# Reading substitutions in an antibody against a DUF1858 protein

The target is a DUF1858 domain-containing protein from Bacillota, possibly a single domain of it: MSEKKGETITGSWPIFRVLQIYPEAREVFQNHGMPCSDCMASVNESIAQGARMHGLDLTKLLVDLNNLWEGE

The starting binder is an antibody Fv: VH: QVQLQETGGGLVQPGASMKLSCKASGFTAKHLVLYWVRQRPGQGLEWVAWIVLNLDLLDYNDKVKGRATITRDTSSNTAYLQMSSLTSEDTAVYYCARYPRALDYWGQGTTVTVSS VL: DIVLTQTPLTLPVSPGQRATISCRASQSGGSYSSSNLQWYQQKPGQPPKLLVYWASRLASGVPARFSGSGSGTDFTLTIHPVEPEDFATYFCQQYRGFDATFGGGTKLEIK

Modelled complex:
Amino acid sequence: MSEKKGETITGSWPIFRVLQIYPEAREVFQNHGMPCSDCMASVNESIAQGARMHGLDLTKLLVDLNNLWEGE
Amino acid sequence: QVQLQETGGGLVQPGASMKLSCKASGFTAKHLVLYWVRQRPGQGLEWVAWIVLNLDLLDYNDKVKGRATITRDTSSNTAYLQMSSLTSEDTAVYYCARYPRALDYWGQGTTVTVSS
Amino acid sequence: DIVLTQTPLTLPVSPGQRATISCRASQSGGSYSSSNLQWYQQKPGQPPKLLVYWASRLASGVPARFSGSGSGTDFTLTIHPVEPEDFATYFCQQYRGFDATFGGGTKLEIK
Repeated sequence: MSEKKGETITGSWPIFRVLQIYPEAREVFQNHGMPCSDCMASVNESIAQGARMHGLDLTKLLVDLNNLWEGE
Repeated sequence: QVQLQETGGGLVQPGASMKLSCKASGFTAKHLVLYWVRQRPGQGLEWVAWIVLNLDLLDYNDKVKGRATITRDTSSNTAYLQMSSLTSEDTAVYYCARYPRALDYWGQGTTVTVSS
Repeated sequence: DIVLTQTPLTLPVSPGQRATISCRASQSGGSYSSSNLQWYQQKPGQPPKLLVYWASRLASGVPARFSGSGSGTDFTLTIHPVEPEDFATYFCQQYRGFDATFGGGTKLEIK
């Protein structure tokens, strides 16, 4: 319930929630190797689960996702 | 203002060490990632090292591993690149550049010349 | 490891013409997203300047005469029409994780 704009995005966040707050996250996921269709198909899947499923580096993914908020 | 400033270049002897600094200011990213990218005279671009300033996450190009150390001062948003055992192959302009998405901000570079 | 091969090495064009620069990616050891390709412009004595990221997205302030395209292993930067200030060297770049590989460059020269 703490998933809000400006809060730290963690691997426990649902993928759909980060996409709701930051639509550009779709391209971040895709550029890491998580197809956009998978992002939409897993309503309750966490970022950590998606990264594990696709063999992604979770730490680097979280860096890119957290940089979607510009602080202004 | 968004700014990257490199310092520490100059003429050095073969076998010596150098320490370059890159100070970042005006950036609001949660994870500021800084790159060192070098360019030898008349040649292309080559990444040297990267660091996420507020995390303990960094890496080096294989060509400089064992001779390079990247460090940071989080209170001043400054990254440092130290390299030892310098040769003429290390003569280059050393740029600092900012990620995310791409290297969208670059400093003016600092020139290191290793005398032959 | 990524190898980025740019063609041509030198591209002579006249102002007002179309310039097309190619970047081909090769990889060892795995699959990565092919849309994570960047283009940079560099003029003598200056740092590189980002033009295009993620294959086709223009960086802020970049004129619309620049466009990027491609996917997979083949990418293209197009400049149309070429303006006098566009004569420079162009580099493609791709990430593997955070590791940034650059192409060898294409020098756009006045014909």

Binder residues carry H: or L: for the heavy or light chain, numbered sequentially along each. Residues without a prefix belong to the target.

The site is mostly helical and polar. At the start, the heavy chain meets the stretch from K60 to E70, also reaching G6, E7 and E24, while the light chain covers E27 to N31 and shares K60 and V63. Every structure and binding outcome here is a computed prediction, with no experiment behind it. Each design is compared with the reference, the best so far, which is initially the starting Fv.

## H:L57K

Could we order H:L57K without expecting to lose binding? Yes, predicted binding holds steady. In CDR-H2, leucine only grazes T59, whereas the longer lysine rests against it. Contacts with K60 and N31 appear elsewhere, but H:T28 lets go of E70 and H:P100 of N67. The gains and losses may cancel, and the reference stays.

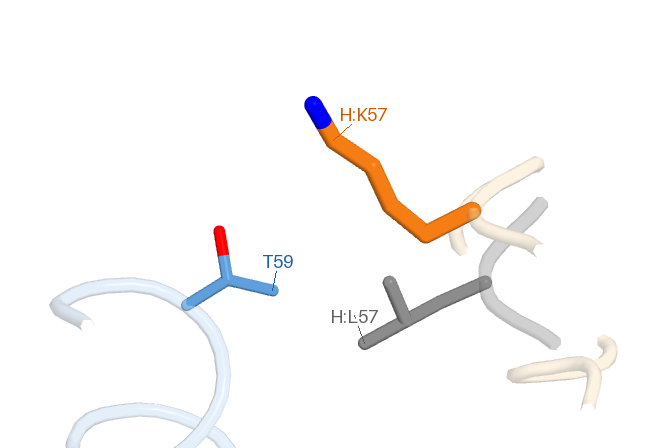
H:L57K beside T59, with the old side chain gray, the new one orange and the target blue. In every panel, a dashed line is a polar contact in that particular model; the text follows the consensus of the predictions, so the two can differ.

## H:Y99G

What impact does H:Y99G have on predicted binding strength? Essentially none. This CDR-H3 tyrosine packs against D64 and hydrogen-bonds to it, while glycine merely brushes N67. The binder shifts, giving up several CDR-H1 hydrogen bonds but finding T8, V63 and T59. The tyrosine seems dispensable, though we keep the reference.

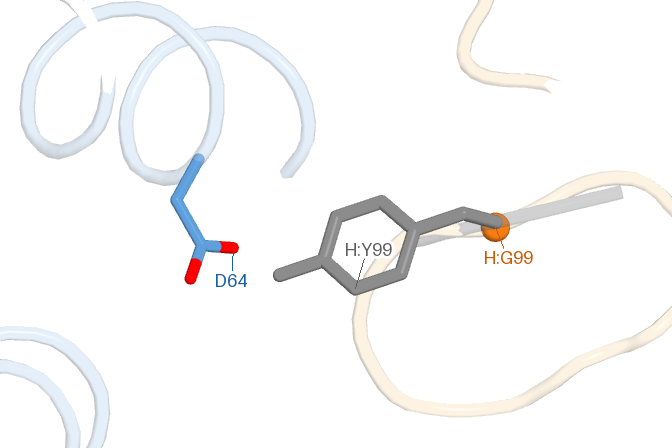
H:Y99G with target D64.

## H:H31P and H:P100N

With H:H31P and H:P100N, does the modelled binder become less sticky? No, it is about equally sticky. In CDR-H1, proline keeps histidine's contact with V63 and adds N66, but the backbone hydrogen bond to N67 goes, as do H:K30's bonds to G6 and N67. In CDR-H3, asparagine leans on N67 as proline did. Their separate effects are unknown, and neither is adopted here.

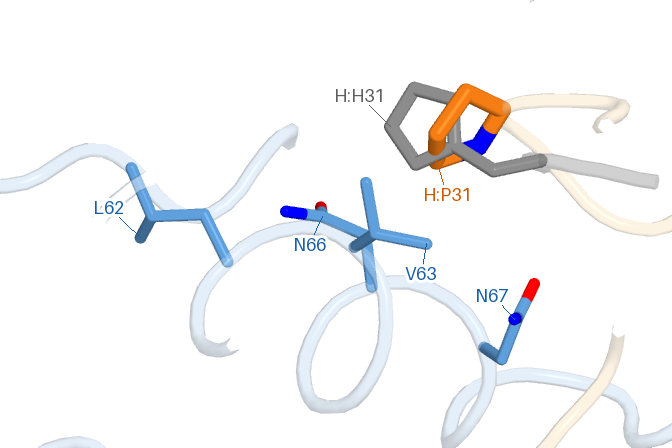
H:H31P among L62, V63, N66 and N67.

## L:F98D

What does L:F98D do to predicted affinity? Nothing meaningful. The CDR-L3 phenylalanine lies against K60 and V63. Aspartate gives up V63 but forms a salt bridge with K60, and the light chain picks up H32 and E24 elsewhere. Charge pairing plausibly offsets the lost nonpolar contact. The reference is unchanged.

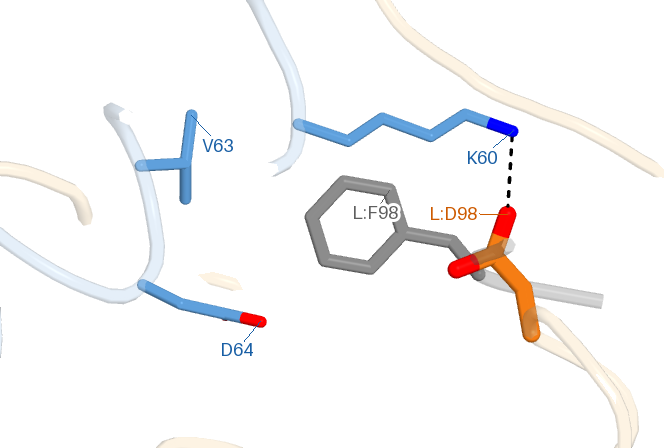
L:F98D near K60, V63 and D64.

## H:Y99F and L:R57G

Which direction does computed binding move with H:Y99F and L:R57G? Upward. Phenylalanine still packs against D64 but lacks the hydroxyl to bond with it. Glycine in CDR-L2 abandons the salt bridge to E27, which now hydrogen-bonds to L:S35, while L:S31 settles against G33. CDR-L1 may fit better, but we cannot credit either substitution alone. Both enter the new reference.

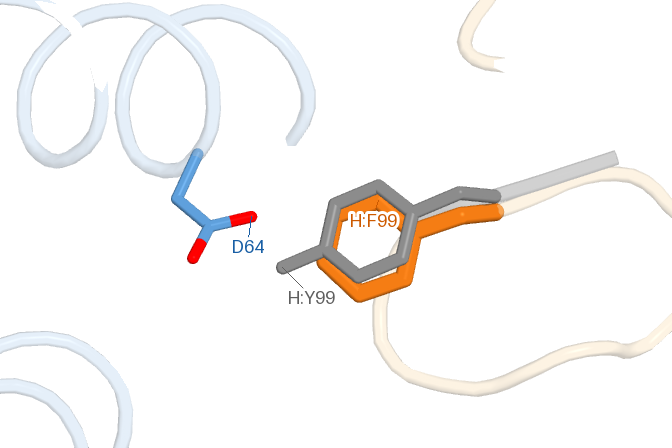
H:Y99F with target D64.

## L:Y53S and L:F98R

Is the design with L:Y53S and L:F98R predicted to retain less affinity than the reference? Yes, far less, and it has no reliable binding pose. The framework tyrosine only skims E24, while the phenylalanine covers K60 and V63. Arginine could repel K60 where aspartate paired with it, or serine could leave nearby loops unsupported. We cannot separate these possibilities, and both substitutions are dropped.

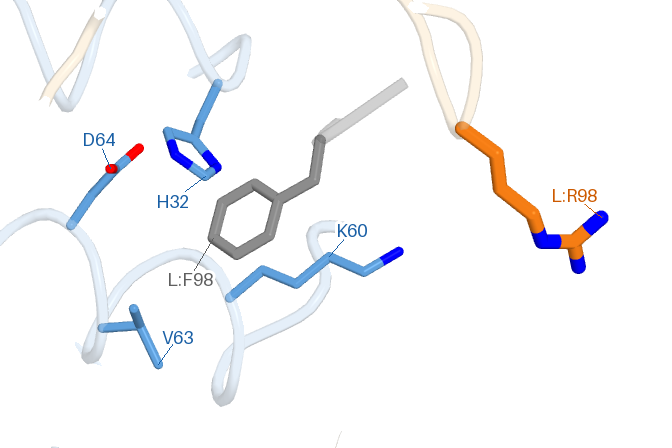
L:F98R laid onto the reference pose, near H32, K60, V63 and D64.

## L:R96P

Could we order L:R96P and expect to keep binding? No, predicted binding falls sharply, and the pose becomes uncertain. This CDR-L3 arginine has no lasting target contact, so the contacts offer no explanation. Proline restricts the backbone and may distort the loop that presents L:F98. Arginine stays.

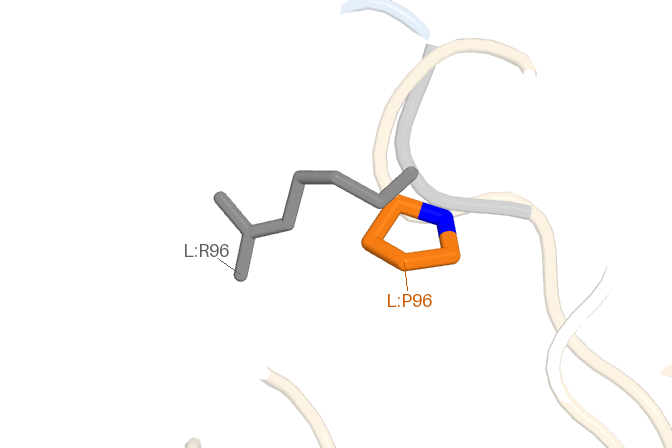
L:R96P laid onto the reference pose, with no target residue close enough to draw.

## L:S31R

How does L:S31R affect modelled binding strength? It decreases it. Serine in CDR-L1 hydrogen-bonds to the Q30 backbone through both its side chain and its own backbone. Arginine keeps the packing on G33 and P35 but trades those bonds for one to the H54 backbone. Despite new contacts with G33 and N31 elsewhere, the small side chain's close fit seems more valuable, and we keep it.

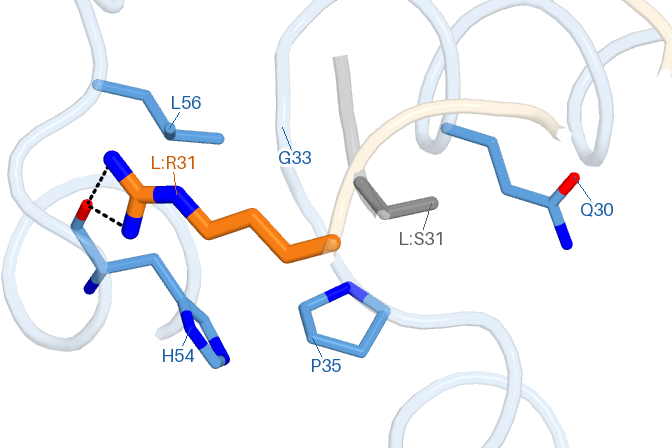
L:S31R among Q30, G33, P35, H54 and L56.

## H:R98K

Does H:R98K make the binder less sticky in the prediction? Yes, much less, with no trustworthy pose. In the reference, this arginine at the base of CDR-H3 holds no steady target contact. Lysine preserves the charge, so perhaps the loop needs arginine's flat guanidinium group, with its broader hydrogen bonding. The substitution is set aside.

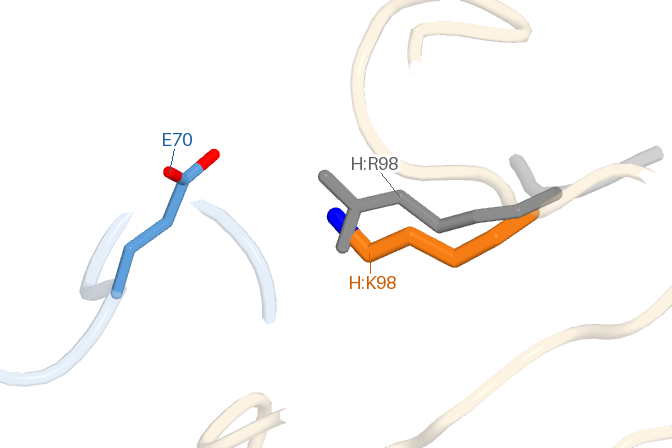
H:R98K with target E70.

## L:S33D

What does L:S33D do to computed affinity? It lowers it greatly, leaving the placement unresolved. This CDR-L1 serine hydrogen-bonds to Q30. Aspartate cannot donate a hydrogen bond as a hydroxyl can, and it brings negative charge toward a helix carrying E24 and E27. Either could be responsible. Serine remains.

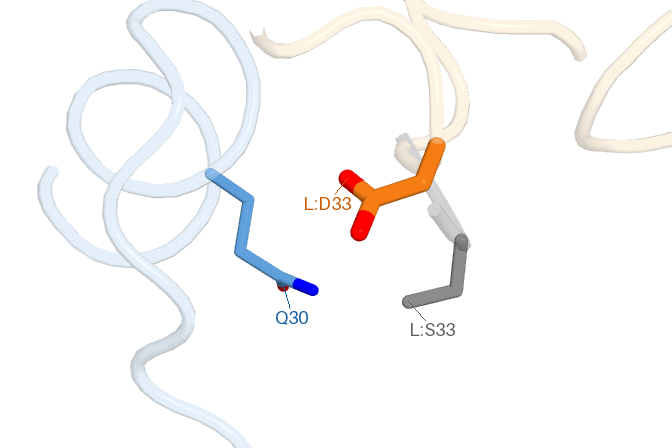
L:S33D laid onto the reference pose, beside Q30.

## H:R101A

Which way does predicted binding go with H:R101A? Steeply downward, and no dependable pose emerges. In the reference, this CDR-H3 arginine forms salt bridges with E24 and E70, linking distant parts of the target sequence. Alanine has neither the reach nor the charge, so it probably removes an anchor. We keep arginine.

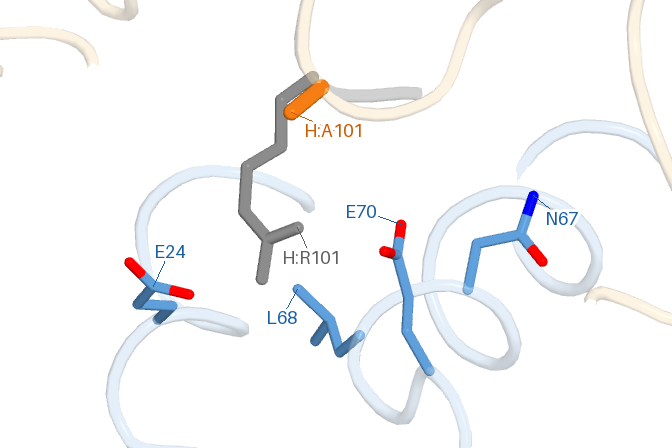
H:R101A laid onto the reference pose, near E24, N67, L68 and E70.

## L:A100I

Does L:A100I retain less predicted affinity than the reference? No, it holds more. Neither residue steadily touches the target, so the effect is presumably indirect, with the bulkier isoleucine repositioning CDR-L3. L:Y95 now packs against N31 and hydrogen-bonds to D64, and L:G97 pairs its backbone with that of N31. Packing on D64, G33 and V28 is lost elsewhere. This design becomes the reference.

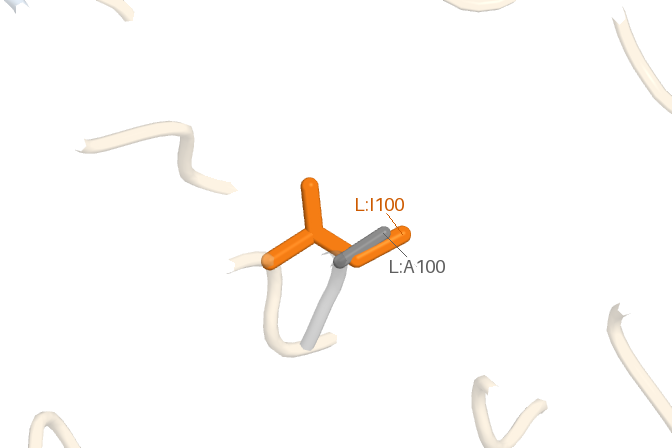
L:A100I, with no target residue near enough to show.

## H:P100N

Could we order H:P100N alone without expecting weaker binding? Yes, binding is predicted to improve. Proline only packs against N67. Asparagine keeps that contact and hydrogen-bonds to E70 and the N67 backbone. Nearby, H:A29 gains E70, and H:K30 gains T8 while leaving W69.

Why was there no gain alongside H:H31P? Asparagine made no such bonds there, perhaps because of its partner or the earlier background. This time it is carried into the reference.

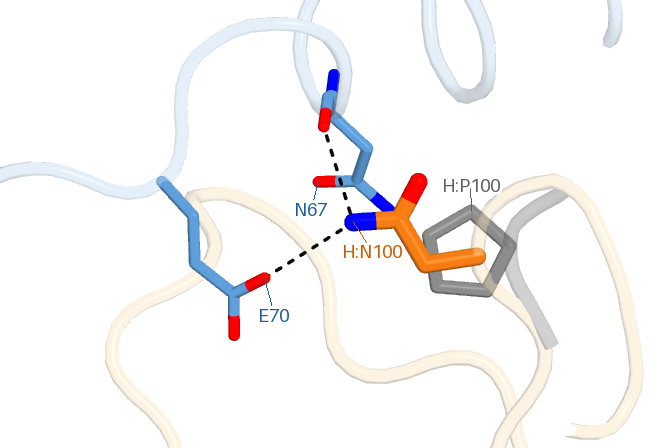
H:P100N with N67 and E70.

## L:G97N

What is the impact of L:G97N on computed binding strength? It is about unchanged. Asparagine preserves this CDR-L3 position's backbone bond with N31 and adds a hydrogen bond to H32. That bond may only repay the cost of displacing water and ordering the side chain. Glycine stays.

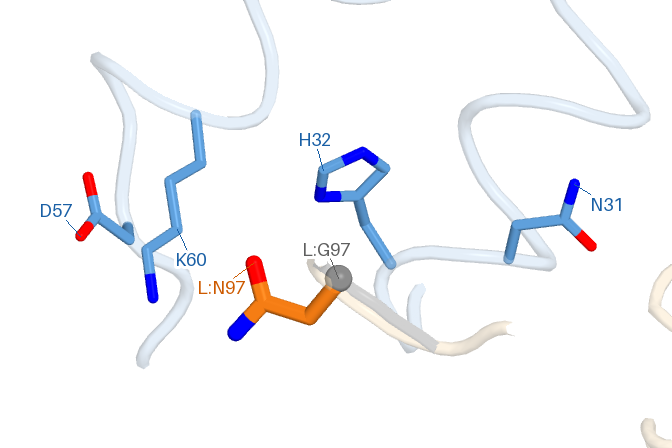
L:G97N near N31, H32, D57 and K60.

## H:N100S

With H:N100S, is the binder expected to be less sticky? Yes, far less. Asparagine's bonds to N67 and E70 disappear, and the binder moves so that serine only grazes A41. L:Y32 gains Q30, but bonds to T8 and N31 are lost. Serine may be too short to bond like asparagine, while lacking the rigidity proline supplied. The reference stands.

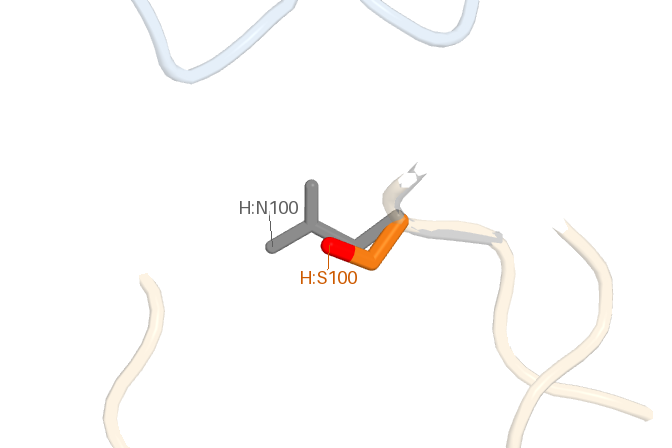
H:N100S with the old binder laid onto the new pose and no target residue close enough to draw.

## H:T28V and H:N100D

What do H:T28V and H:N100D do to predicted affinity? They lower it drastically, and no convincing pose remains. Valine lacks the hydroxyl that CDR-H1 offers the E70 backbone. Aspartate replaces the amide that bonds to N67 and E70 with a charge that could repel E70. Both plausibly weaken the same region, but their shares are unknown. Neither is kept.

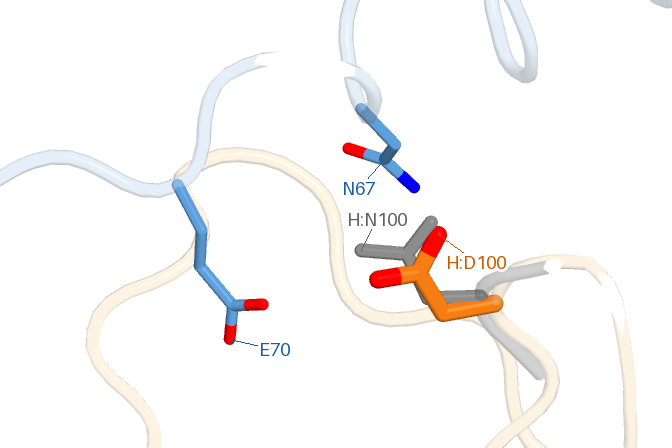
H:N100D laid onto the reference pose, beside N67 and E70.

## H:F99P

Which direction does modelled binding move with H:F99P? Far downward, with the pose in doubt. Phenylalanine by now only brushes D64 and N67, and glycine was tolerated here earlier, so losing the ring is an unlikely cause. More probably, proline forces an unsuitable backbone shape on CDR-H3. Phenylalanine stays.

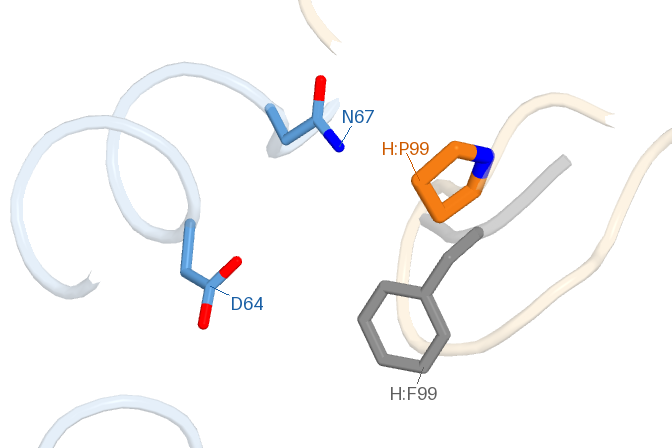
H:F99P with D64 and N67.

## H:R101H

Is H:R101H predicted to retain less affinity than the reference? Yes, much less. Arginine pairs with E24, packs against L68 and bonds to its backbone. Histidine, shorter and mostly neutral, still touches L68 but turns to D64 and loses E24. The binder shifts, breaking contacts with V63 and E70, including a salt bridge from H:R98. As with alanine, reach and charge appear to matter, and arginine remains.

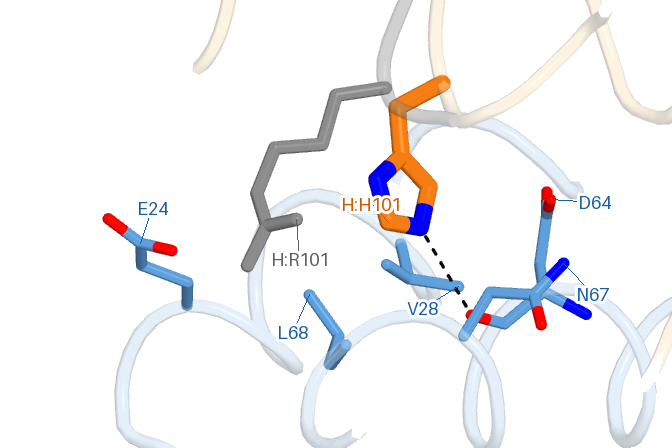
H:R101H among E24, V28, D64, N67 and L68.

## What this target wants from a binder

The best design overall carries H:Y99F, H:P100N, L:R57G and L:A100I. It is predicted to bind far better than the start, with a confidently modelled interface.

Its sequence is: VH: QVQLQETGGGLVQPGASMKLSCKASGFTAKHLVLYWVRQRPGQGLEWVAWIVLNLDLLDYNDKVKGRATITRDTSSNTAYLQMSSLTSEDTAVYYCARFNRALDYWGQGTTVTVSS VL: DIVLTQTPLTLPVSPGQRATISCRASQSGGSYSSSNLQWYQQKPGQPPKLLVYWASGLASGVPARFSGSGSGTDFTLTIHPVEPEDFATYFCQQYRGFDITFGGGTKLEIK

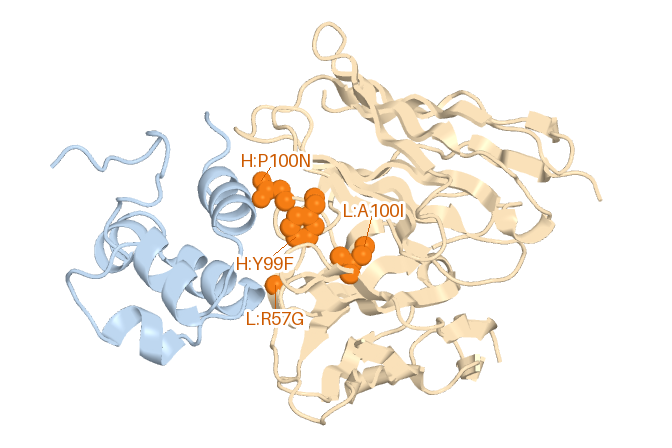
The final complex, with the target pale blue, the binder pale orange and side chains that differ from the start as orange spheres.

The predictions favor a CDR-H3 that complements the target's acidic residues: arginine at H:101 for E24, arginine at H:98 for E70, and asparagine at H:100 for N67 and E70. CDR-H1 supports these with hydrogen bonds to G6, T8, N67 and E70.

Around them, H:W50, H:V52 and L:F98 supply nonpolar surface for K60 and V63, although aspartate is tolerated at L:98. L:W54 lies against E24 and E27, while L:N36, L:Y95 and L:G97 gather around N31. Isoleucine is favored over alanine at L:100, apparently for its effect on the loop, and serine fared better than the alternatives tried at L:31 and L:33.

The predictions argue against replacing either CDR-H3 arginine, shortening H:N100 to serine, placing proline at H:99 or L:96, and adding negative charge near Q30. They favor preserving loop shape and well-placed polar partners over simply adding contacts.